The surface this nanobody covers on the bacterial putative mRNA interferase YoeB is part strand and part helix. An N-terminal strand lies beside two helices, and together they present a patch of hydrophobic side chains bordered by lysines and glutamates.

Target sequence: MKYIIEFEAKAIEDLAKLKKSGNKALITKIERLLLEIAEHPTVGTGQVEALKGILSGYWSRRIDKFNRIIYTIEEEIVTVTIISAKGHYGDKW

Starting nanobody: QVQLQESGGGLVQAGGSLRLSCAASGSLRFIIGVGWYRQAPGKQRELVAHSPNTRNLTYADSVKGRFTISRDNAKNTVYLQMNSLKPEDTAVYYCNAEKLIFLGPDEEYWGQGTQVTVSS

A model of the two together, with the target as the first chain:
Amino acid sequence: MKYIIEFEAKAIEDLAKLKKSGNKALITKIERLLLEIAEHPTVGTGQVEALKGILSGYWSRRIDKFNRIIYTIEEEIVTVTIISAKGHYGDKW
Amino acid sequence: QVQLQESGGGLVQAGGSLRLSCAASGSLRFIIGVGWYRQAPGKQRELVAHSPNTRNLTYADSVKGRFTISRDNAKNTVYLQMNSLKPEDTAVYYCNAEKLIFLGPDEEYWGQGTQVTVSS
């Protein structure tokens, strides 16, 4: 693992809600995306995107039609911070 | 599995300082919080310092301004810097880590503890 993954409180809340849904395929996909982010945060599956505008500095990976993982990368300390894991960045950002 | 090993405890005079270390090994992916707890004889284990994500950083009131939790991610080590030690800080100090588990309940891991004794 190349990067340390840290979680904002919102991301932890989002993951808890998604885990409670009981959708194991969804949760397994989220785990796979987070593993990819930890090893290569700017490359991989989930339509990797560096966001623009007011979301400049954030990255996105698609979980499904309704949900994305939003995160930041701090190269100097080799750390990724997961900001949110539920909802679409166009809806609330 | 996560294994935690504390070190750095010992005997110190009141007013002195110690730095505790907690070395982590095993499957360290997706740790969502780390912390220090202590248990004095005849008392319940209590939180000393917790360094989760950005929202939940906490210290026990009795140690605020004297103790500092920190991490060295390159060494997979968590520290507790303890300054201005008092006899009431005497306890066994435990390192704790919380791990996100995707298909199941989150997991919590504990070290075996290190004794800190502060003489008056």
């Amino acid at each position: 693992m190349k990067y340390i993954i840290e979680f904002e409180a919102k991301a932890i809340e989002d993951l808890a809600k998604l885990k409670k849904s009981g959708n194991k395929a969804l949760i397994t996909k989220i785990e796979r995306l987070l593993l990819e982010i930890a090893e290569h945060p700017t490359v991989g599956t989930g339509q990797v995107e560096a966001l623009k505008g007011i979301l400049s500095g954030y990255w996105s990976r698609r979980i499904d039609k309704f949900n994305r993982i939003i995160y930041t990368i701090e190269e100097e300390i080799v750390t990724v911070t997961i900001i949110s894991a539920k909802g679409h960045y166009g809806d609330k950002w | 599995q996560v294994q935690l090993q504390e070190s750095g405890g010992g005997l110190v005079q009141a007013g002195g300082s110690l730095r505790l270390s907690c070395a982590a090994s095993g499957s360290l992916r997706f740790i969502i919080g780390v912390g220090w707890y202590r248990q004095a004889p005849g008392k319940q284990r209590e939180l000393v310092a917790h360094s989760p994500n950005t929202r939940n950083l906490t210290y026990a009131d009795s140690v605020k301004g004297r103790f500092t939790i920190s991490r060295d991610n390159a060494k997979n080590t968590v520290y507790l810097q303890m300054n201005s030690l008092k006899p009431e800080d005497t306890a066994v100090y435990y390192c704790n880590a919380e791990k996100l588990i995707f298909l199941g309940p989150d997991e919590e891991y504990w070290g075996q503890g290190t004794q800190v004794t502060v003489s008056s």

All structures here are computed, and the effects on binding are predictions that no experiment has checked. Residues are numbered sequentially along each chain, not by an antibody scheme.

In the starting model, the binder's CDR1 places F30 against the target's I5, F7, L34 and L35. In CDR2, N53 hydrogen bonds to the backbone of target F7. CDR3 lays L100 on that same phenylalanine, sets F102 and L103 along the helix running from target K24 to L35, and meets target K19 with D106 and the backbone of I101 and G104.

The first mutant, R29T in CDR1, ranks about the same as the start. The arginine rests on target L35, while the shorter threonine only grazes it, so this contact seems to add little. The starting design stays.

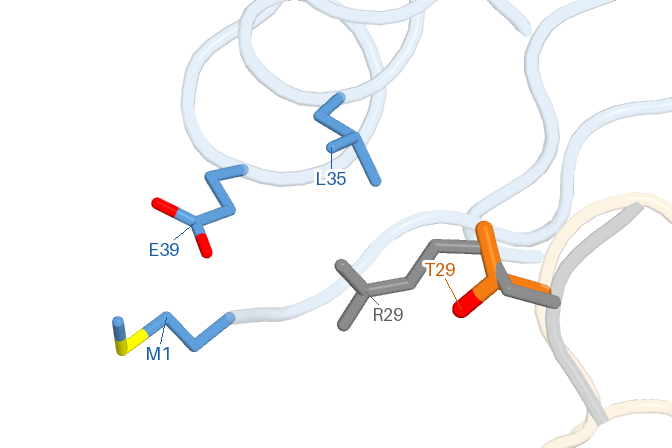
R29T near target M1, L35 and E39, with the old side chain in gray, the new one in orange and target residues in blue. These views use one predicted model apiece and draw its polar contacts as dashes; the description keeps to bonds found in a majority of the models.

R55H/D106Y ranks far worse. Binder R55, in CDR2, has no lasting contact at this stage, whereas D106 forms a salt bridge with target K19 that tyrosine cannot reproduce. The mutant has no reliable modeled placement, and the two edits cannot be judged separately.

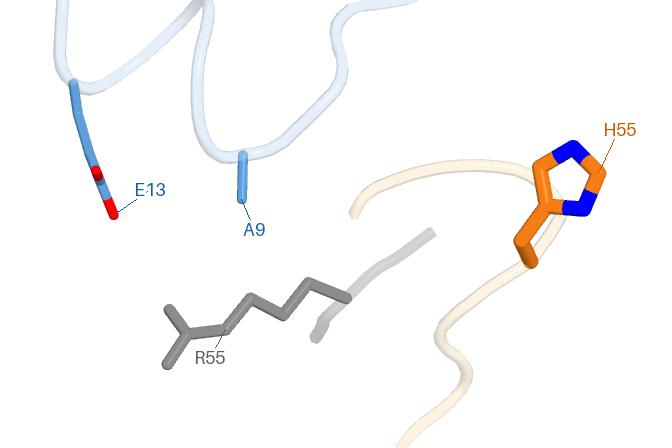
R55H near target A9 and E13, with the mutant overlaid on the earlier design's pose.

F102H is predicted to weaken binding sharply. The CDR3 phenylalanine lies against target I27, E31 and L34, and with histidine the binder's position becomes uncertain. Histidine keeps a ring, but a smaller, more polar one that probably suits this greasy site poorly.

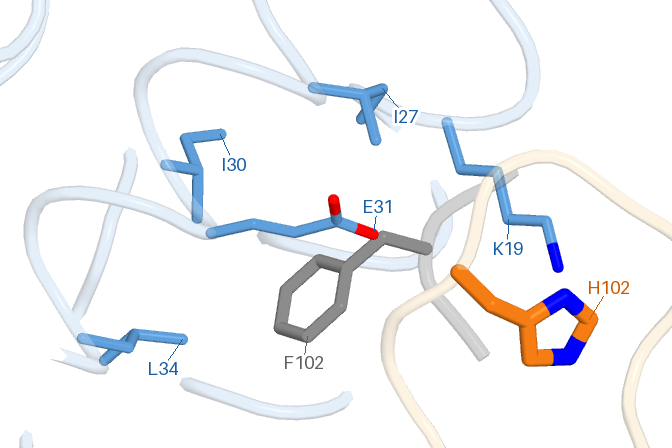
F102H among target K19, I27, I30, E31 and L34.

F102Q also ranks far lower, again without a dependable binding arrangement. Glutamine gives up the ring and brings an amide that would be costly to bury beside target I27 and L34.

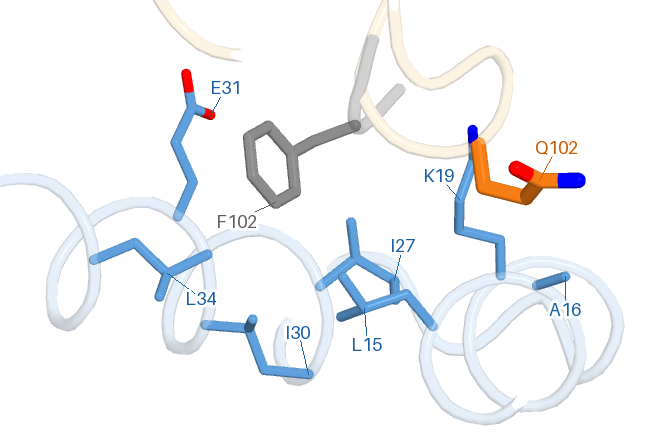
F102Q overlaid on the earlier pose, with target L15, A16, K19, I27, I30, E31 and L34.

F102L is predicted to destabilize the complex, though less severely. Leucine touches target I30 and E31 but lets go of I27 and L34, and the binder's neighboring L103 loses target K24. Hydrophobicity apparently preserves the pose, while phenylalanine's larger, flat ring fills the site better.

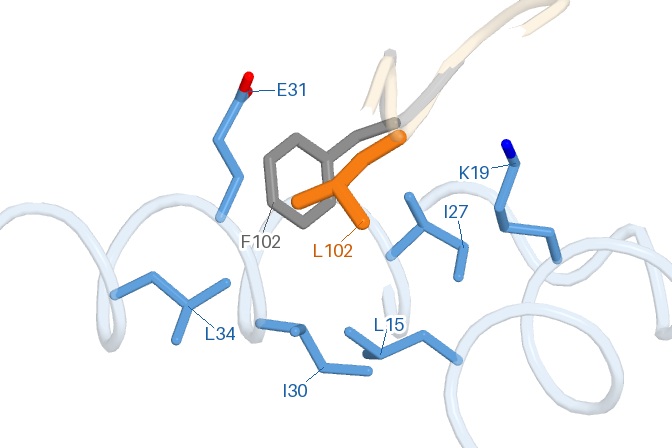
F102L with target L15, K19, I27, I30, E31 and L34.

N53W/T54D, in CDR2, ranks worse. Tryptophan leans on target E6 and F7 but gives up the asparagine's hydrogen bond to the F7 backbone. Position 54, previously without a stable contact, now brings an aspartate to the fringe of target F7, E8 and A9. Either the lost bond or the added charge near glutamates could be responsible.

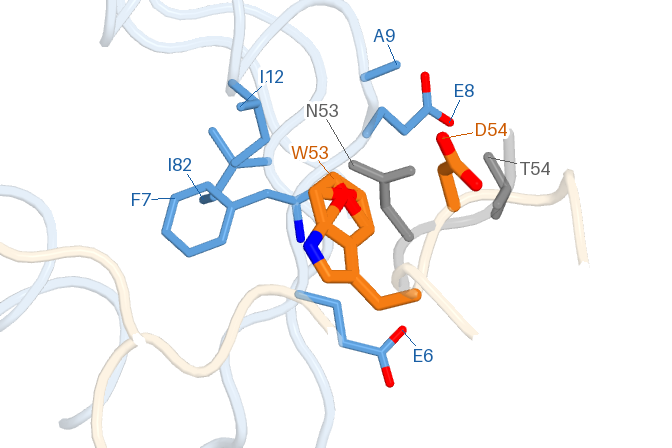
N53W/T54D beside target E6, F7, E8, A9, I12 and I82.

F30M ranks lower as well. Methionine keeps target F7, L34 and L35 but no longer reaches I5. Hydrogen bonds appear from binder I31, T54 and N73 to target I5, E6 and T79 respectively, yet they do not seem to make up for a broad, rigid ring in this hydrophobic hollow.

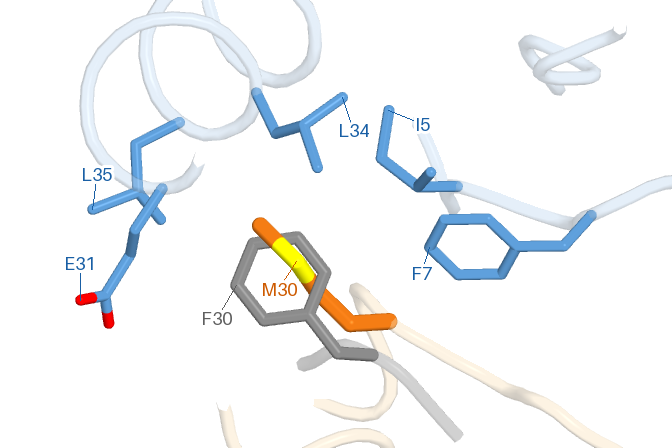
F30M with target I5, F7, E31, L34 and L35.

G104Q leaves the ranking essentially unchanged. This CDR3 position bonds to target K19 through its backbone, which glutamine can do too. Elsewhere, binder R55 gains a salt bridge to target E8 and L100 slips off target F7. The edit is not kept.

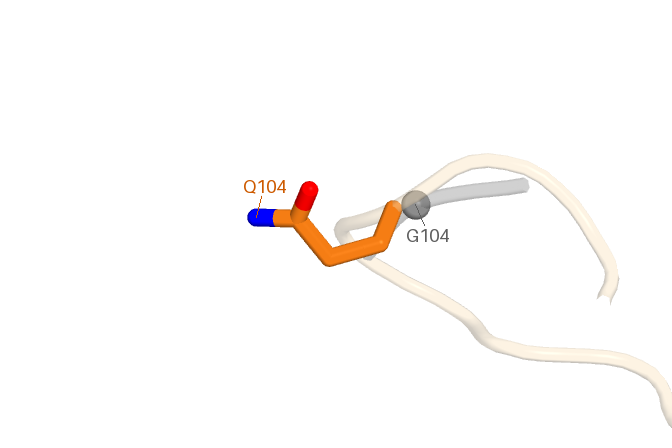
G104Q, with no target residue near enough to draw.

E98K is predicted to stabilize the complex and gives the best design so far. Neither side chain at this CDR3 position holds a contact with the target, although binder N56 gains a hydrogen bond to target E8. The charge reversal may act on loop shape or overall electrostatics, but the contacts do not settle it.

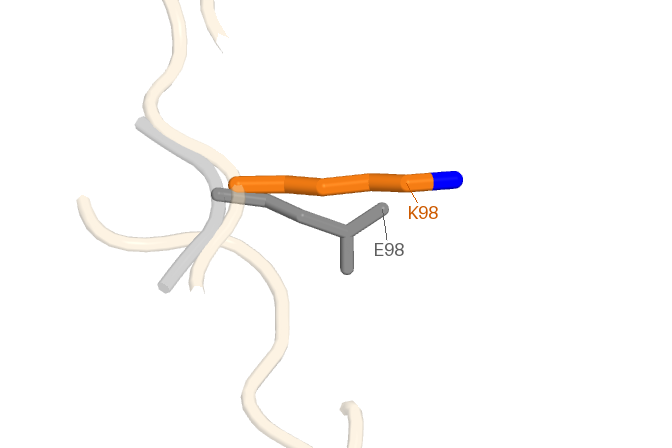
E98K, with no target residue within drawing range.

Made on that background, I101D ranks worse. The backbone bond to target K19 survives and framework N73 gains a hydrogen bond to target E6, but binder L103 loses both K24 and I27 on the target helix. Aspartate may disturb how CDR3 presents its hydrophobic tip.

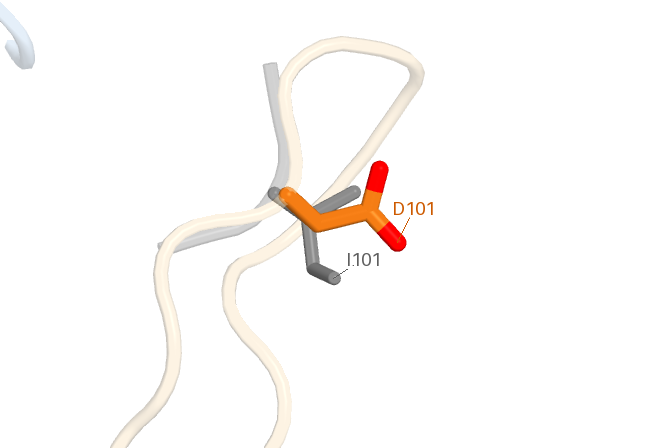
I101D, with no target residue close enough to show.

P52L is predicted to strengthen binding and joins E98K in the best design so far. The CDR2 proline only brushes target F7, whereas leucine reaches A9 and I12, plausibly extending the hydrophobic interface. Binder F30 also recovers its contact with target I5, while the N56 bond to target E8 disappears.

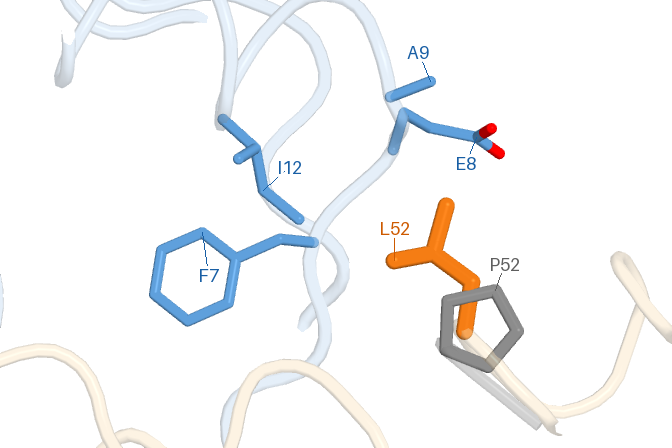
P52L beside target F7, E8, A9 and I12.

R29T, tried on this newer design, again makes no appreciable difference. The arginine now lies against target K2 as well as L35, placing two positive charges close together. Threonine removes that pairing and most of the packing, effects that may cancel. R29 stays.

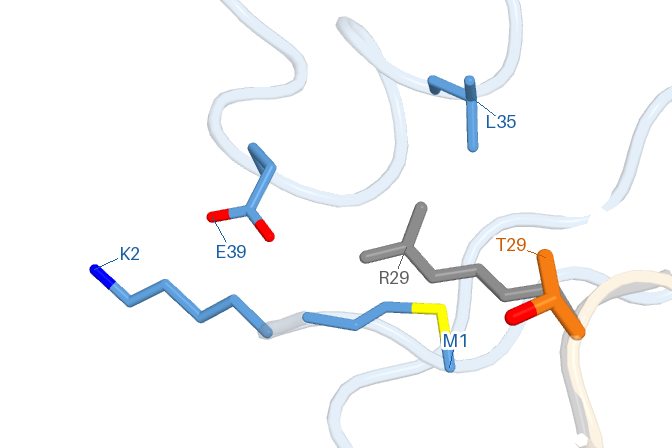
R29T with target M1, K2, L35 and E39.

L100A is predicted to weaken binding. The leucine covers part of target F7, and alanine is too short to hold any contact. Binder F102 picks up target L15, and R29 trades its proximity to target K2 for contact with M1, but these shifts apparently do not compensate.

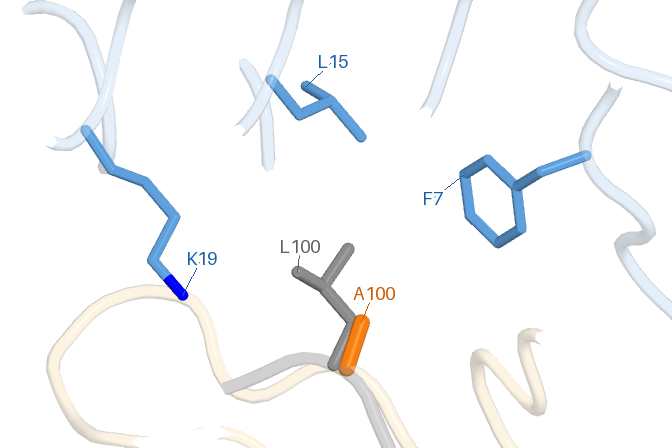
L100A near target F7, L15 and K19.

F102R/L103I ranks far worse. The original pair covers target K24, I27, E31 and L34, while the mutant cannot be placed with confidence. A charged arginine in the phenylalanine's site is the likelier cause, given the other polar replacements there, but the isoleucine is not tested alone.

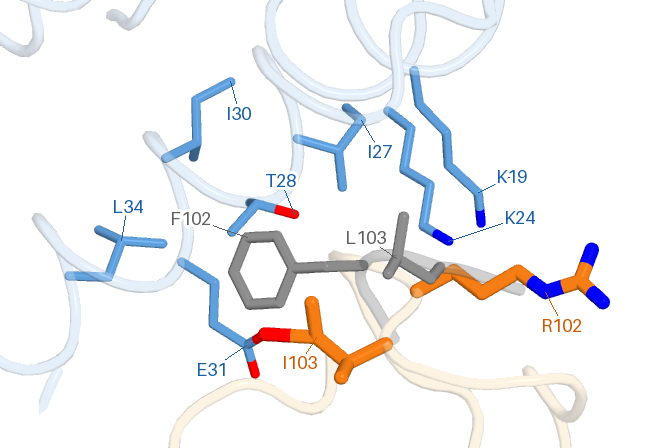
F102R/L103I with target K19, K24, I27, T28, I30, E31 and L34.

L28T/R55H ranks higher, and both edits enter the best design so far. Position 28, in CDR1, makes no lasting contact before or after. R55, by now forming salt bridges with target E8 and E74, becomes a histidine that lies against E74 and hydrogen bonds to it. Next door, binder T54 gains a hydrogen bond to target E6 and contact with I77. A closer CDR2 fit is a reasonable explanation, though neither edit is isolated. It also casts suspicion on D106Y in the earlier R55H/D106Y mutant, bearing in mind that the background differs.

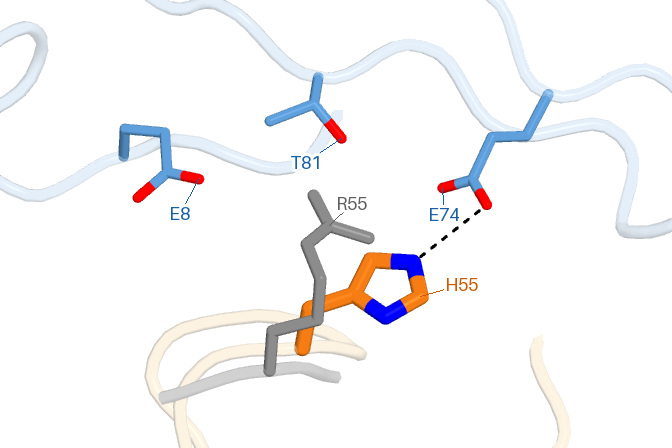
R55H near target E8, E74 and T81.

L100Q/L103F is predicted to destabilize the complex greatly. Glutamine leaves target F7 and only skims L15 and K19. Phenylalanine at 103 keeps target I27 but swaps K24 for T28. Uncovering F7 echoes L100A, though the bulkier ring may contribute too.

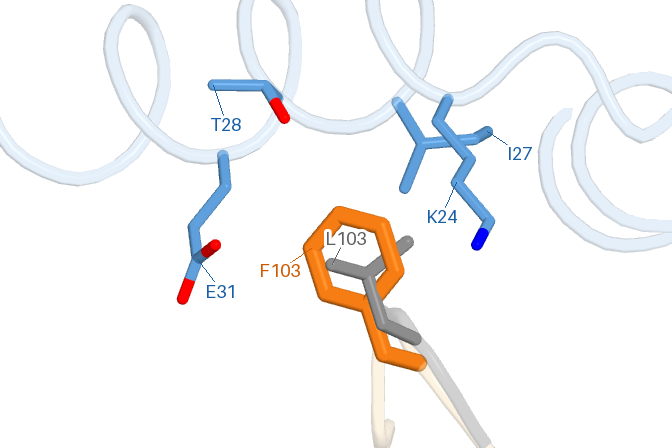
L103F with target K24, I27, T28 and E31.

I31L/I101V ranks level with the best design so far and is not kept. Either residue at binder position 31 makes only glancing contact with target I5 and F7, and valine at 101 retains the backbone bond to target K19. Similar hydrophobic side chains seem interchangeable here.

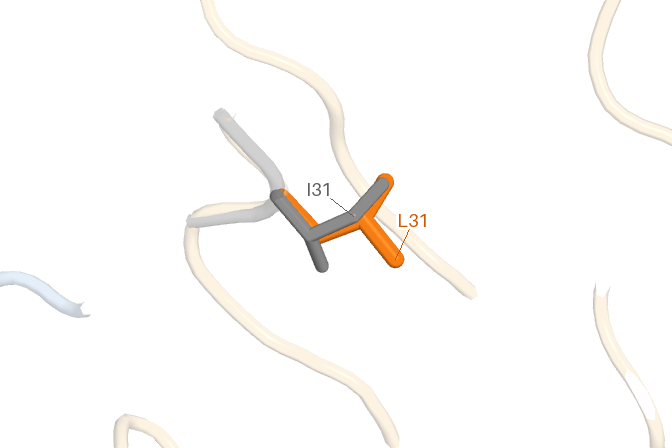
I31L, with no target residue near enough to appear.

F30S ranks far lower. Small, polar serine cannot fill the space that phenylalanine occupies among target I5, F7, L34 and L35, and the model no longer settles on a trustworthy pose. Together with F30M, this suggests a need for hydrophobic bulk.

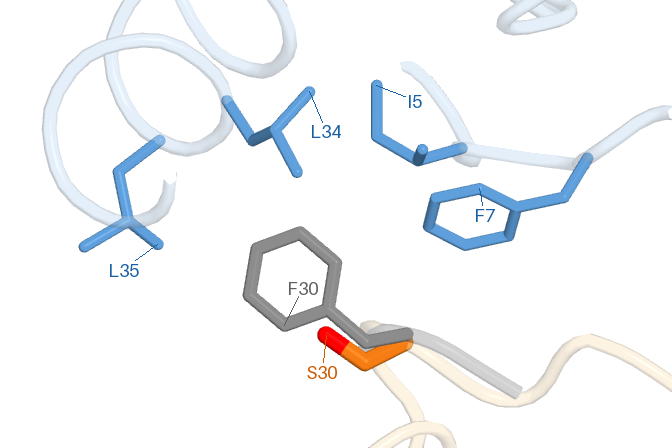
F30S overlaid on the earlier pose, with target I5, F7, L34 and L35.

D106N leaves predicted binding about where it was. The salt bridge to target K19 becomes a hydrogen bond, so a neutral partner of similar size appears sufficient. D106 is retained.

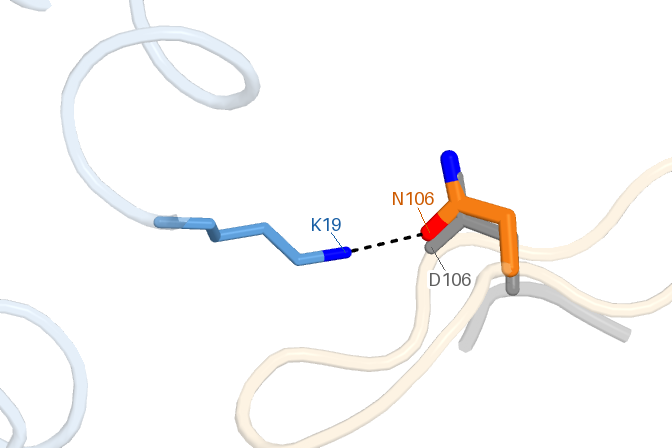
D106N beside target K19.

The best design overall carries L28T/P52L/R55H/E98K. It ranks far better than the start, and its interface is predicted with confidence.

Final nanobody: QVQLQESGGGLVQAGGSLRLSCAASGSTRFIIGVGWYRQAPGKQRELVAHSLNTHNLTYADSVKGRFTISRDNAKNTVYLQMNSLKPEDTAVYYCNAKKLIFLGPDEEYWGQGTQVTVSS

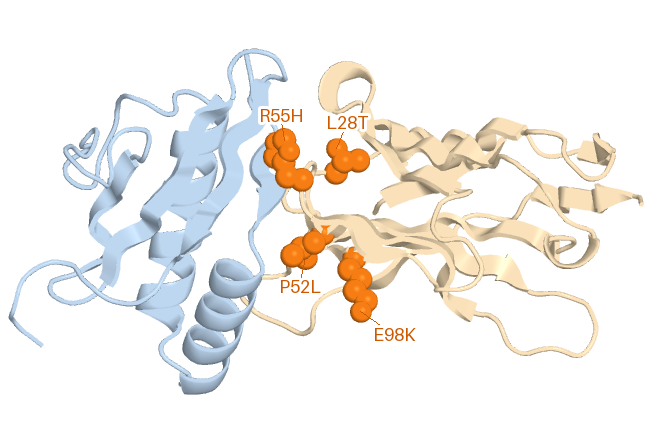
The final complex, with the target in pale blue, the binder in pale orange and the changed side chains as orange spheres.

For this target, the predictions favor two aromatic anchors: binder F30 against target I5, F7, L34 and L35, and binder F102 against target I27, E31 and L34. Other hydrophobic residues tried at these positions rank lower, and polar ones undermine the whole pose. Around the anchors, the models prefer leucine at binder position 100 to cover target F7, leucine at 52 beside target A9, and L103 left in place on the helix.

The polar border appears to call for well-placed hydrogen bonds. The favored CDR2 has N53 on the backbone of target F7, T54 at target E6 and H55 at target E74. Target K19 is met by the CDR3 backbone and by either aspartate or asparagine at 106. Lysine is preferred to glutamate at binder position 98, for reasons that remain unclear, while positions 29 and 104 tolerate the replacements tried. The changes to avoid are shrinking the anchors or making them polar, shortening L100, and putting aspartate at 101, where a branched hydrophobic residue fares better.